The starting design is a nanobody directed at a bacterial DUF465 domain-containing protein. It lies across a largely helical surface, with CDR2 against an acidic stretch, CDR1 and nearby framework over a short loop, and CDR3 along the next helix. All structures and outcomes here are computed predictions, and none has been measured.

Target: MYGGTRAPARPRAKQNKEVGMEPRDEELIESLLPHNPELKAAYEEHRRLDAEVDKLSSKPFLSPAEQIEKKNLQKRKLIEKDKIMRILAEHRRSQAAGERA

Starting binder: EVQLVESGGGLVQAGGSLRLSCAASGFTVSSGIMTWYRQAPGKEREWVAAITRSGFRNYADSVKGRFTISRDNSKNTVYLQMNSLKPEDTAVYYCNVLMKRSGGPLENYWGQGTQVTVSS

In silico complex, binder last:
Amino acid sequence: MYGGTRAPARPRAKQNKEVGMEPRDEELIESLLPHNPELKAAYEEHRRLDAEVDKLSSKPFLSPAEQIEKKNLQKRKLIEKDKIMRILAEHRRSQAAGERA
Amino acid sequence: EVQLVESGGGLVQAGGSLRLSCAASGFTVSSGIMTWYRQAPGKEREWVAAITRSGFRNYADSVKGRFTISRDNSKNTVYLQMNSLKPEDTAVYYCNVLMKRSGGPLENYWGQGTQVTVSS
């Protein structure tokens, strides 16, 4: 119990990279940005937050205030990723319906 | 600085074909998302086709199977091949790039447009 909960080893940067866009999704997202303002806004905010998280993650040490800031930024990134993924799912569903009709 | 110049528009009969060109200067066409839009009289500007930085292509449902977007990096030019044209395709066609300048947000840059008229 004691030692296992404080192992520093899980690279949170890799988990946070998981919230980034996979290559397949990124290509579809880019093709939709020109005509989907909601997607464009979420995509831009996600990238901005990602850069802020990366800035903090590159520091060798974080103050307690910086640790809290990083967690808040990561939560905001997930919110934007969820919006992006919802929009992609809606697009894919509408394309499948058009192909069947 | 950033400039997009469309060409290749004209008058064509229904069923015919046209190839539009968008010559770019001030940036490399593969560094942004290149898009064709169109605007018919009295209507809002409508998205037609996009080609991403990696070359992935996407089309509006109304033009799928008839229009093809392509890019020639050596000529810094994007094309729209329009086949099986219909009177409903009559519009001014605009080239657009959506790209990021030096740490800023994604911004749109527009050409001045080229007229396509499809007669019955």

Residues are numbered sequentially along each chain, without an antibody numbering scheme. The binder's Ile33, Thr35 and Tyr37 gather around the target's Pro34. In CDR2, Arg53 forms a salt bridge with target Glu30, and Ser54 hydrogen-bonds to Glu27. In CDR3, Leu98 and Leu106 supply nonpolar contacts. Each round alters the reference, meaning the best design so far.

## Round 1: Lys100 to Phe

Problem: What is the predicted effect on binding of changing the binder's Lys100 to Phe?

Solution: Positive. Lys100, in CDR3, holds its positive charge close to the target's Arg47. Phenylalanine removes that likely repulsion and rests against target Glu30 and Tyr43, and either change may help. Elsewhere, binder Arg53 and Arg101 gain backbone hydrogen bonds with target Glu30 and Arg47 respectively, while Phe56 loses touch with target Leu28 and Asn58 loses its hydrogen bond to Ser31. This variant becomes the reference.

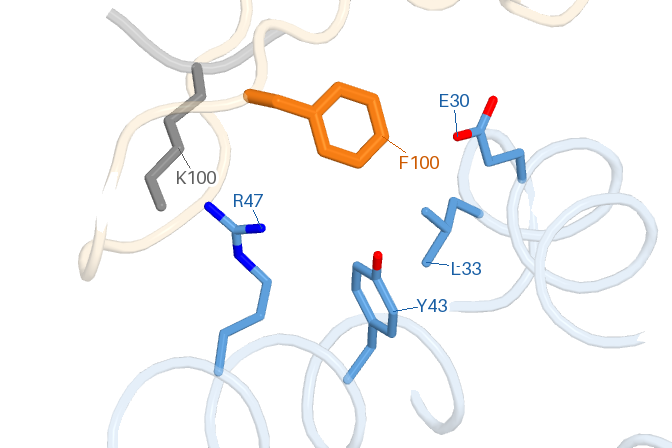
Lys100 to Phe near target Glu30, Leu33, Tyr43 and Arg47, with the old side chain gray, the new one orange and target residues blue. The close-ups each come from a single predicted structure, whose polar contacts are dashed; the text follows the consensus of the predictions, so the two can differ.

## Round 2: Leu98 to Ile

Problem: Rate Leu98 to Ile, in CDR3, as positive, negative or null for predicted affinity.

Solution: Null, most likely. Leucine touches the target's Leu33 and Lys40, whereas isoleucine touches Leu33 and Pro34. The pose shifts, and binder Leu106 also reaches target Leu33. These similarly sized hydrophobic residues seem to trade one set of contacts for an equivalent one. The reference keeps Leu98.

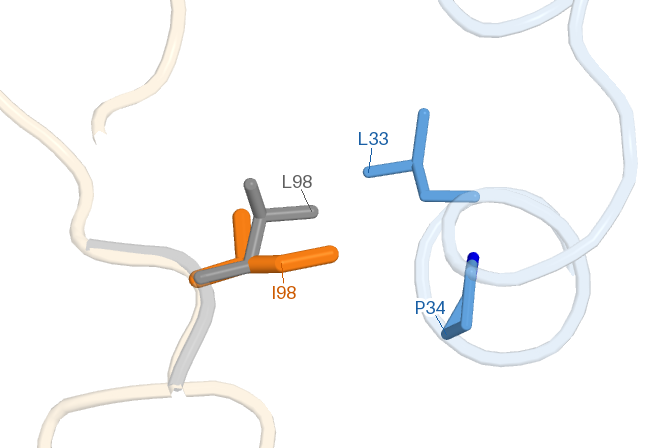
Leu98 to Ile beside target Leu33 and Pro34, with the old binder laid onto the new pose.

## Round 3: Arg53 to Ser

Problem: How would binding shift if the binder took on Arg53 to Ser?

Solution: It is predicted to weaken sharply. Arg53 has both a salt bridge and a backbone hydrogen bond with the target's Glu30. Serine is short and uncharged, so it cannot supply the bridge, and the variant has no reliable placement on the target. Arg53 stays.

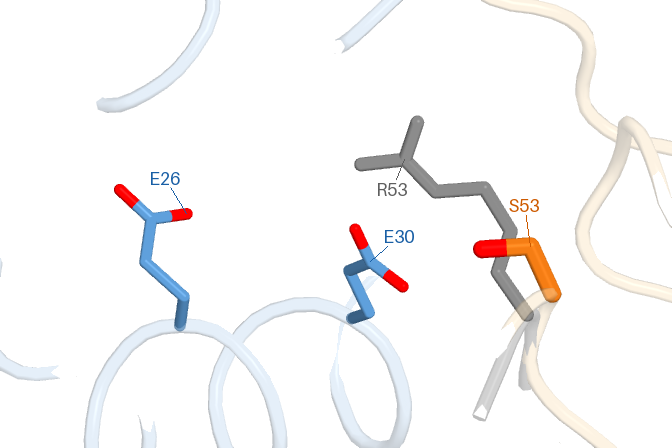
Arg53 to Ser, shown with target Glu26 and Glu30.

## Round 4: Arg53 to Lys

Problem: Does Arg53 to Lys improve the modelled fit to the target?

Solution: No, predicted binding is far worse. Lysine keeps the salt bridge with target Glu30 but lacks the backbone hydrogen bond. Positive charge alone is evidently insufficient; arginine's broad guanidinium group, which donates hydrogen bonds in several directions, may be what suits this acidic patch. The reference is unchanged.

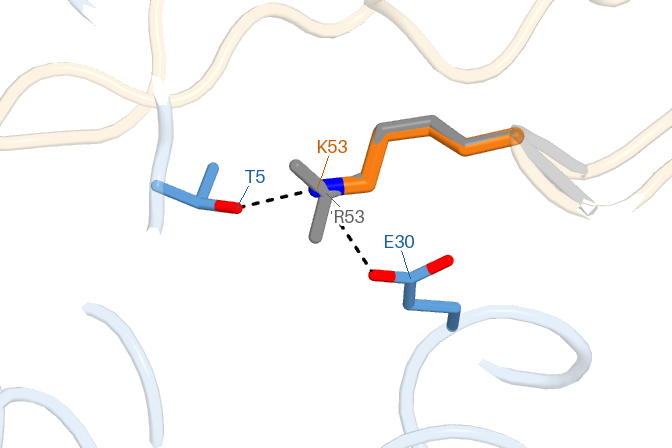
Arg53 to Lys with target Thr5 and Glu30, the old binder overlaid on the new pose.

## Round 5: Phe56 to Tyr

Problem: Does Phe56 to Tyr, in CDR2, compromise predicted binding relative to the reference?

Solution: No, it roughly matches it. Both rings lie against the target's Glu27 and Ser31, and the added hydroxyl finds no new partner. The replacement is not carried forward.

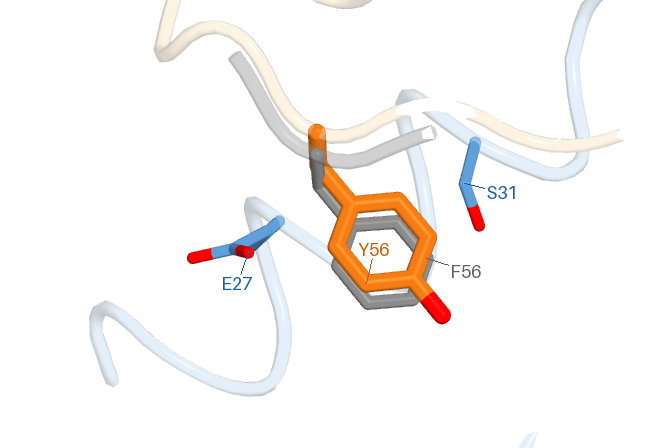
Phe56 to Tyr next to target Glu27 and Ser31.

## Round 6: Ile33 to Arg

Problem: What does changing the binder's Ile33 to Arg do to predicted binding?

Solution: The effect is strongly negative. Ile33, in CDR1, nestles among the target's Glu30, Leu33 and Pro34. With arginine, no dependable pose emerges. Despite the nearby glutamate, a long charged side chain probably fits badly in this close, partly nonpolar space. Ile33 remains.

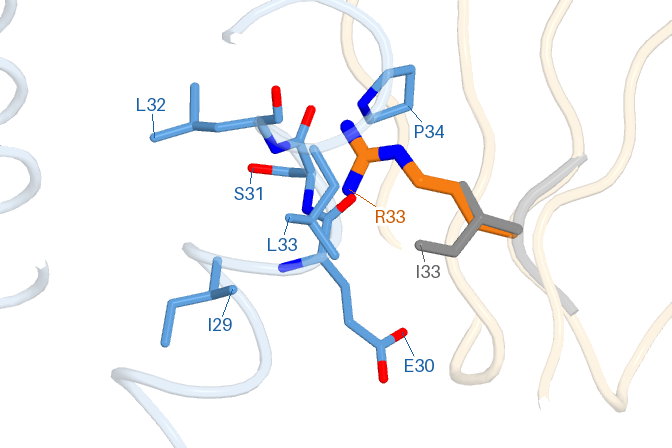
Ile33 to Arg, laid onto the earlier pose beside target residues Ile29 through Pro34.

## Round 7: Arg53 to Leu and Phe100 to Tyr

Problem: Rate Arg53 to Leu together with Phe100 to Tyr as positive, negative or null for predicted affinity.

Solution: Very negative, most likely. In the reference, Arg53 pairs with target Glu30 and Phe100 contacts Glu30 and Tyr43; the variant's position is too uncertain to assign contacts. Losing arginine could be enough, given rounds 3 and 4, but tyrosine's own effect cannot be separated. Neither replacement is kept.

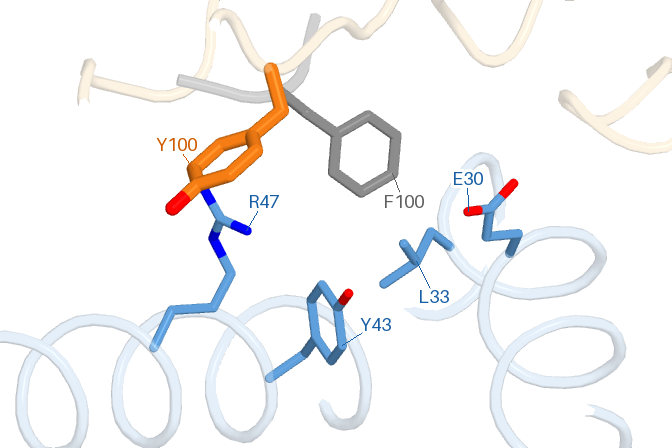
Phe100 to Tyr, laid onto the earlier pose near target Glu30, Leu33, Tyr43 and Arg47.

## Round 8: Ile33 to Trp

Problem: How would binding respond if the binder took on Ile33 to Trp?

Solution: It would likely weaken greatly. Isoleucine's fit against target Glu30, Leu33 and Pro34 gives way to an uncertain pose. Tryptophan is largely hydrophobic, but its double ring is presumably too bulky here. The reference stands.

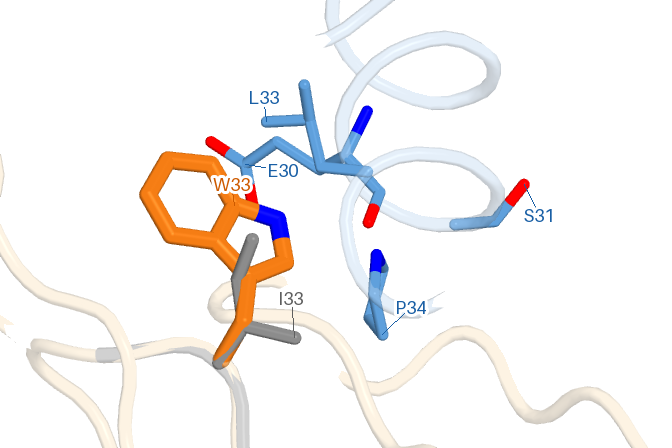
Ile33 to Trp, overlaid on the earlier pose with target Glu30, Ser31, Leu33 and Pro34.

## Round 9: Ile33 to Thr and Gly103 to Asp

Problem: Do Ile33 to Thr and Gly103 to Asp together improve modelled complementarity?

Solution: No, predicted binding worsens. The smaller threonine keeps target Pro34 but loses Glu30 and Leu33. In CDR3, Gly103 only grazes target Arg47, Arg48 and Ala51; aspartate settles against Ala51 without bridging to either arginine. Binder Asn58 regains its hydrogen bond to Ser31 and Phe100 reaches target Leu33, but Arg53 loses its backbone bond with Glu30. Thinner packing at position 33 is a plausible cause, though neither replacement is isolated. Both are dropped.

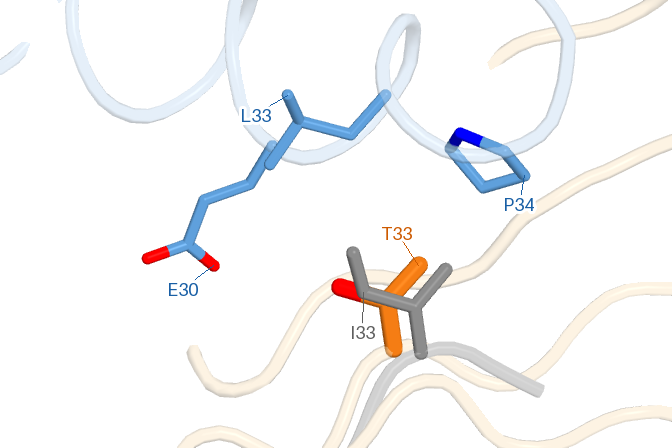
Ile33 to Thr beside target Glu30, Leu33 and Pro34.

## Round 10: Ile33 to Phe

Problem: Does Ile33 to Phe compromise predicted binding relative to the reference?

Solution: Yes, severely. Where isoleucine meets target Glu30, Leu33 and Pro34, phenylalanine yields no trustworthy arrangement. As with tryptophan, the site seems to need a compact shape as well as nonpolar character. Ile33 is retained.

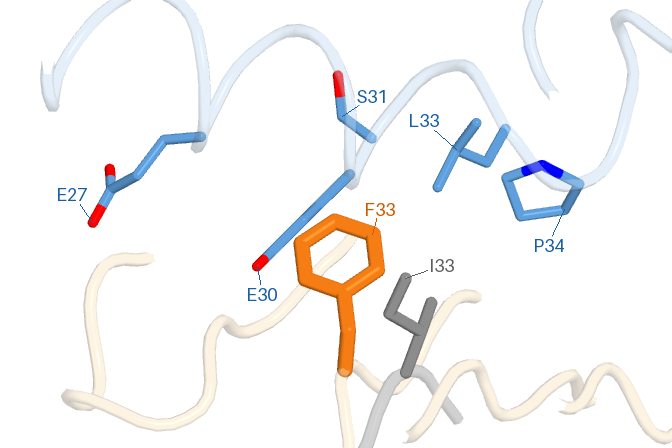
Ile33 to Phe among target Glu27, Glu30, Ser31, Leu33 and Pro34.

## Round 11: Arg53 to Ile

Problem: What is the expected effect of Arg53 to Ile on binding?

Solution: Strongly negative. Isoleucine cannot reproduce the salt bridge with target Glu30, and the binder finds no convincing pose. A hydrocarbon side chain appears poorly suited to this acidic surface. Arg53 stays.

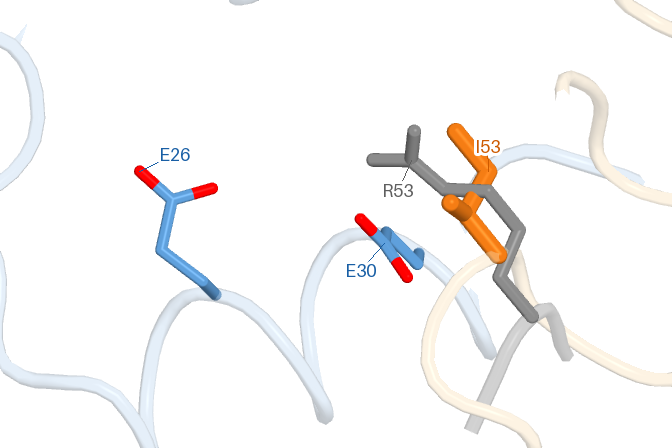
Arg53 to Ile near target Glu26 and Glu30.

## Round 12: Phe56 to Gly

Problem: Rate Phe56 to Gly as positive, negative or null for predicted affinity.

Solution: Positive, most likely. The ring's contacts with target Glu27 and Ser31 shrink to a faint touch on Glu27, while binder Thr52 now presses against that glutamate. Since tyrosine changes little, removing the ring altogether may let CDR2 settle more comfortably on the helix. This variant, with Gly56 and Phe100, becomes the reference.

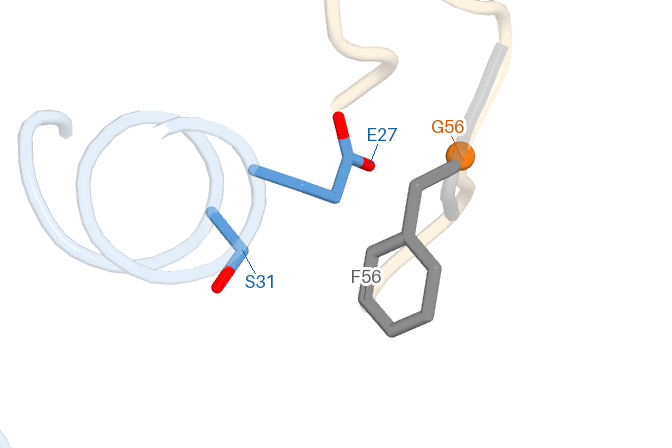
Phe56 to Gly beside target Glu27 and Ser31.

## Round 13: Ser54 to Gly

Problem: How would binding shift with Ser54 to Gly in the binder?

Solution: It is not expected to shift appreciably. Serine hydrogen-bonds to target Glu27, and glycine makes no lasting contact. That bond apparently adds little, perhaps because water can satisfy the same groups. The reference keeps Ser54.

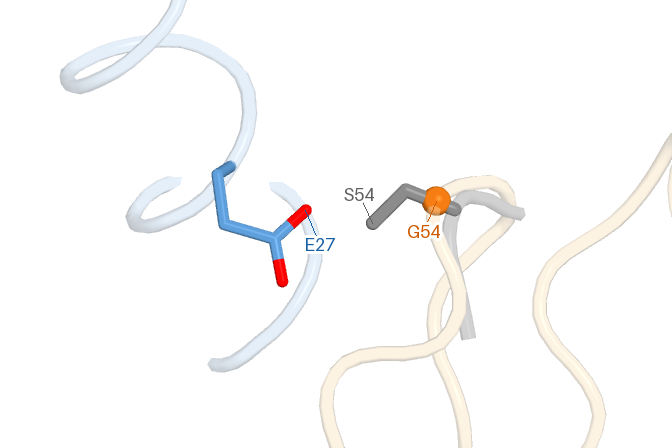
Ser54 to Gly, shown with target Glu27.

## Round 14: Ser54 to Gly and Asn58 to Thr

Problem: Do Ser54 to Gly and Asn58 to Thr, both in CDR2, improve the modelled interface?

Solution: No, predicted binding is about the same. The hydrogen bond from position 54 to target Glu27 fades to a slight touch, and threonine only brushes target Ser31, which asparagine rests against. Both contacts seem dispensable. Neither replacement is adopted.

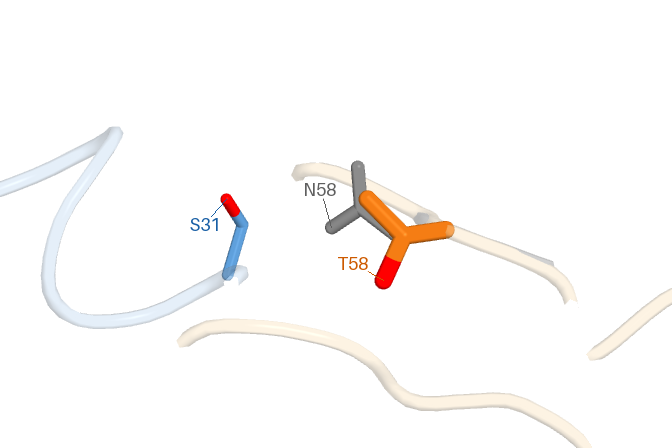
Asn58 to Thr beside target Ser31.

## Round 15: Met99 to Leu and Gly103 to Pro

Problem: Do Met99 to Leu and Gly103 to Pro, both in CDR3, compromise predicted binding?

Solution: No, they improve it. Neither residue at position 99 contacts the target consistently. Gly103 skims target Arg47 and Ala51, whereas proline sits against Ala51. The backbone hydrogen bond with Arg47 passes from binder Arg101 to Ser102. Proline may steady the loop, but leucine could also shape it indirectly, so the gain belongs to the pair. Both enter the reference.

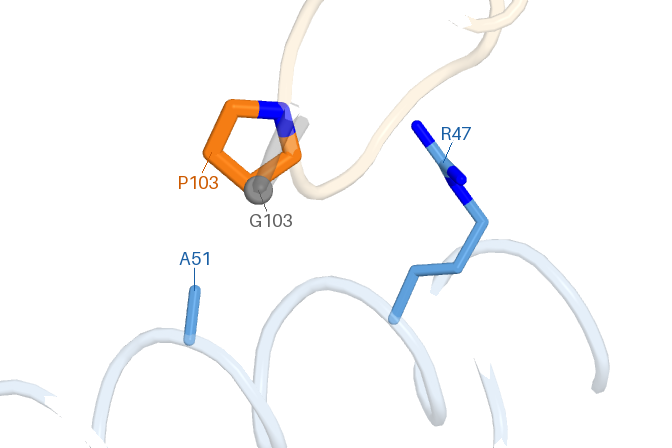
Gly103 to Pro near target Arg47 and Ala51.

## Round 16: Asn58 to Thr

Problem: What is the predicted effect of Asn58 to Thr alone on binding?

Solution: Neutral. Contact with target Ser31 again becomes marginal at no evident cost, in agreement with round 14. Asn58 stays.

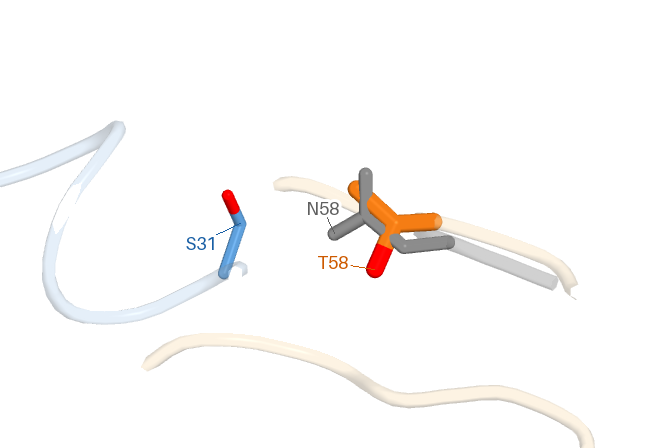
Asn58 to Thr, shown with target Ser31.

## What this target wants

The best design is the reference from round 15, carrying Phe56 to Gly, Met99 to Leu, Lys100 to Phe and Gly103 to Pro. It is predicted to bind far better than the starting design, and its interface is modelled with confidence.

Final binder: EVQLVESGGGLVQAGGSLRLSCAASGFTVSSGIMTWYRQAPGKEREWVAAITRSGGRNYADSVKGRFTISRDNSKNTVYLQMNSLKPEDTAVYYCNVLLFRSPGPLENYWGQGTQVTVSS

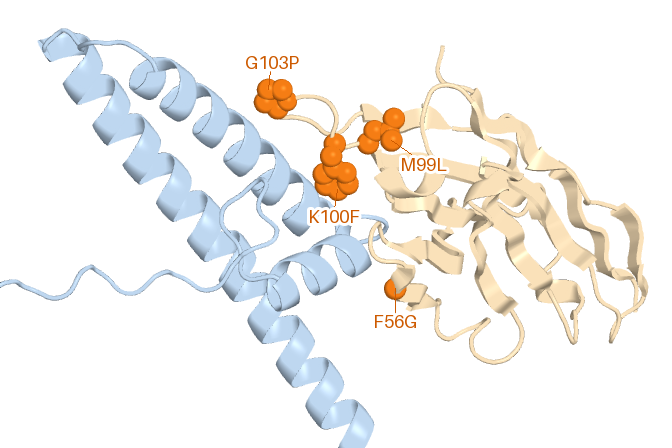
The whole final complex, with the target pale blue, the binder pale orange and side chains that differ from the start as orange spheres.

The predictions favor arginine at binder position 53, where it ends up bridging to target Glu18, Glu26 and Glu30. They also favor compact, nonpolar isoleucine at binder position 33, against target Glu30 and Leu33. Binder Thr35 and Tyr37 cover the neighboring Pro34, though neither is varied here.

In CDR3, they favor uncharged phenylalanine at 100 against target Glu30 and Tyr43, leucine or isoleucine at 98, and Leu99 paired with Pro103, in a loop that makes backbone hydrogen bonds with target Arg47 and Glu44. In CDR2, glycine is preferred to a ring at 56, while 54 and 58 tolerate the small residues tried.

The models argue against giving up Arg53, even for lysine, putting an aromatic or long charged side chain at binder position 33, or leaving lysine at 100 beside the target's Arg47.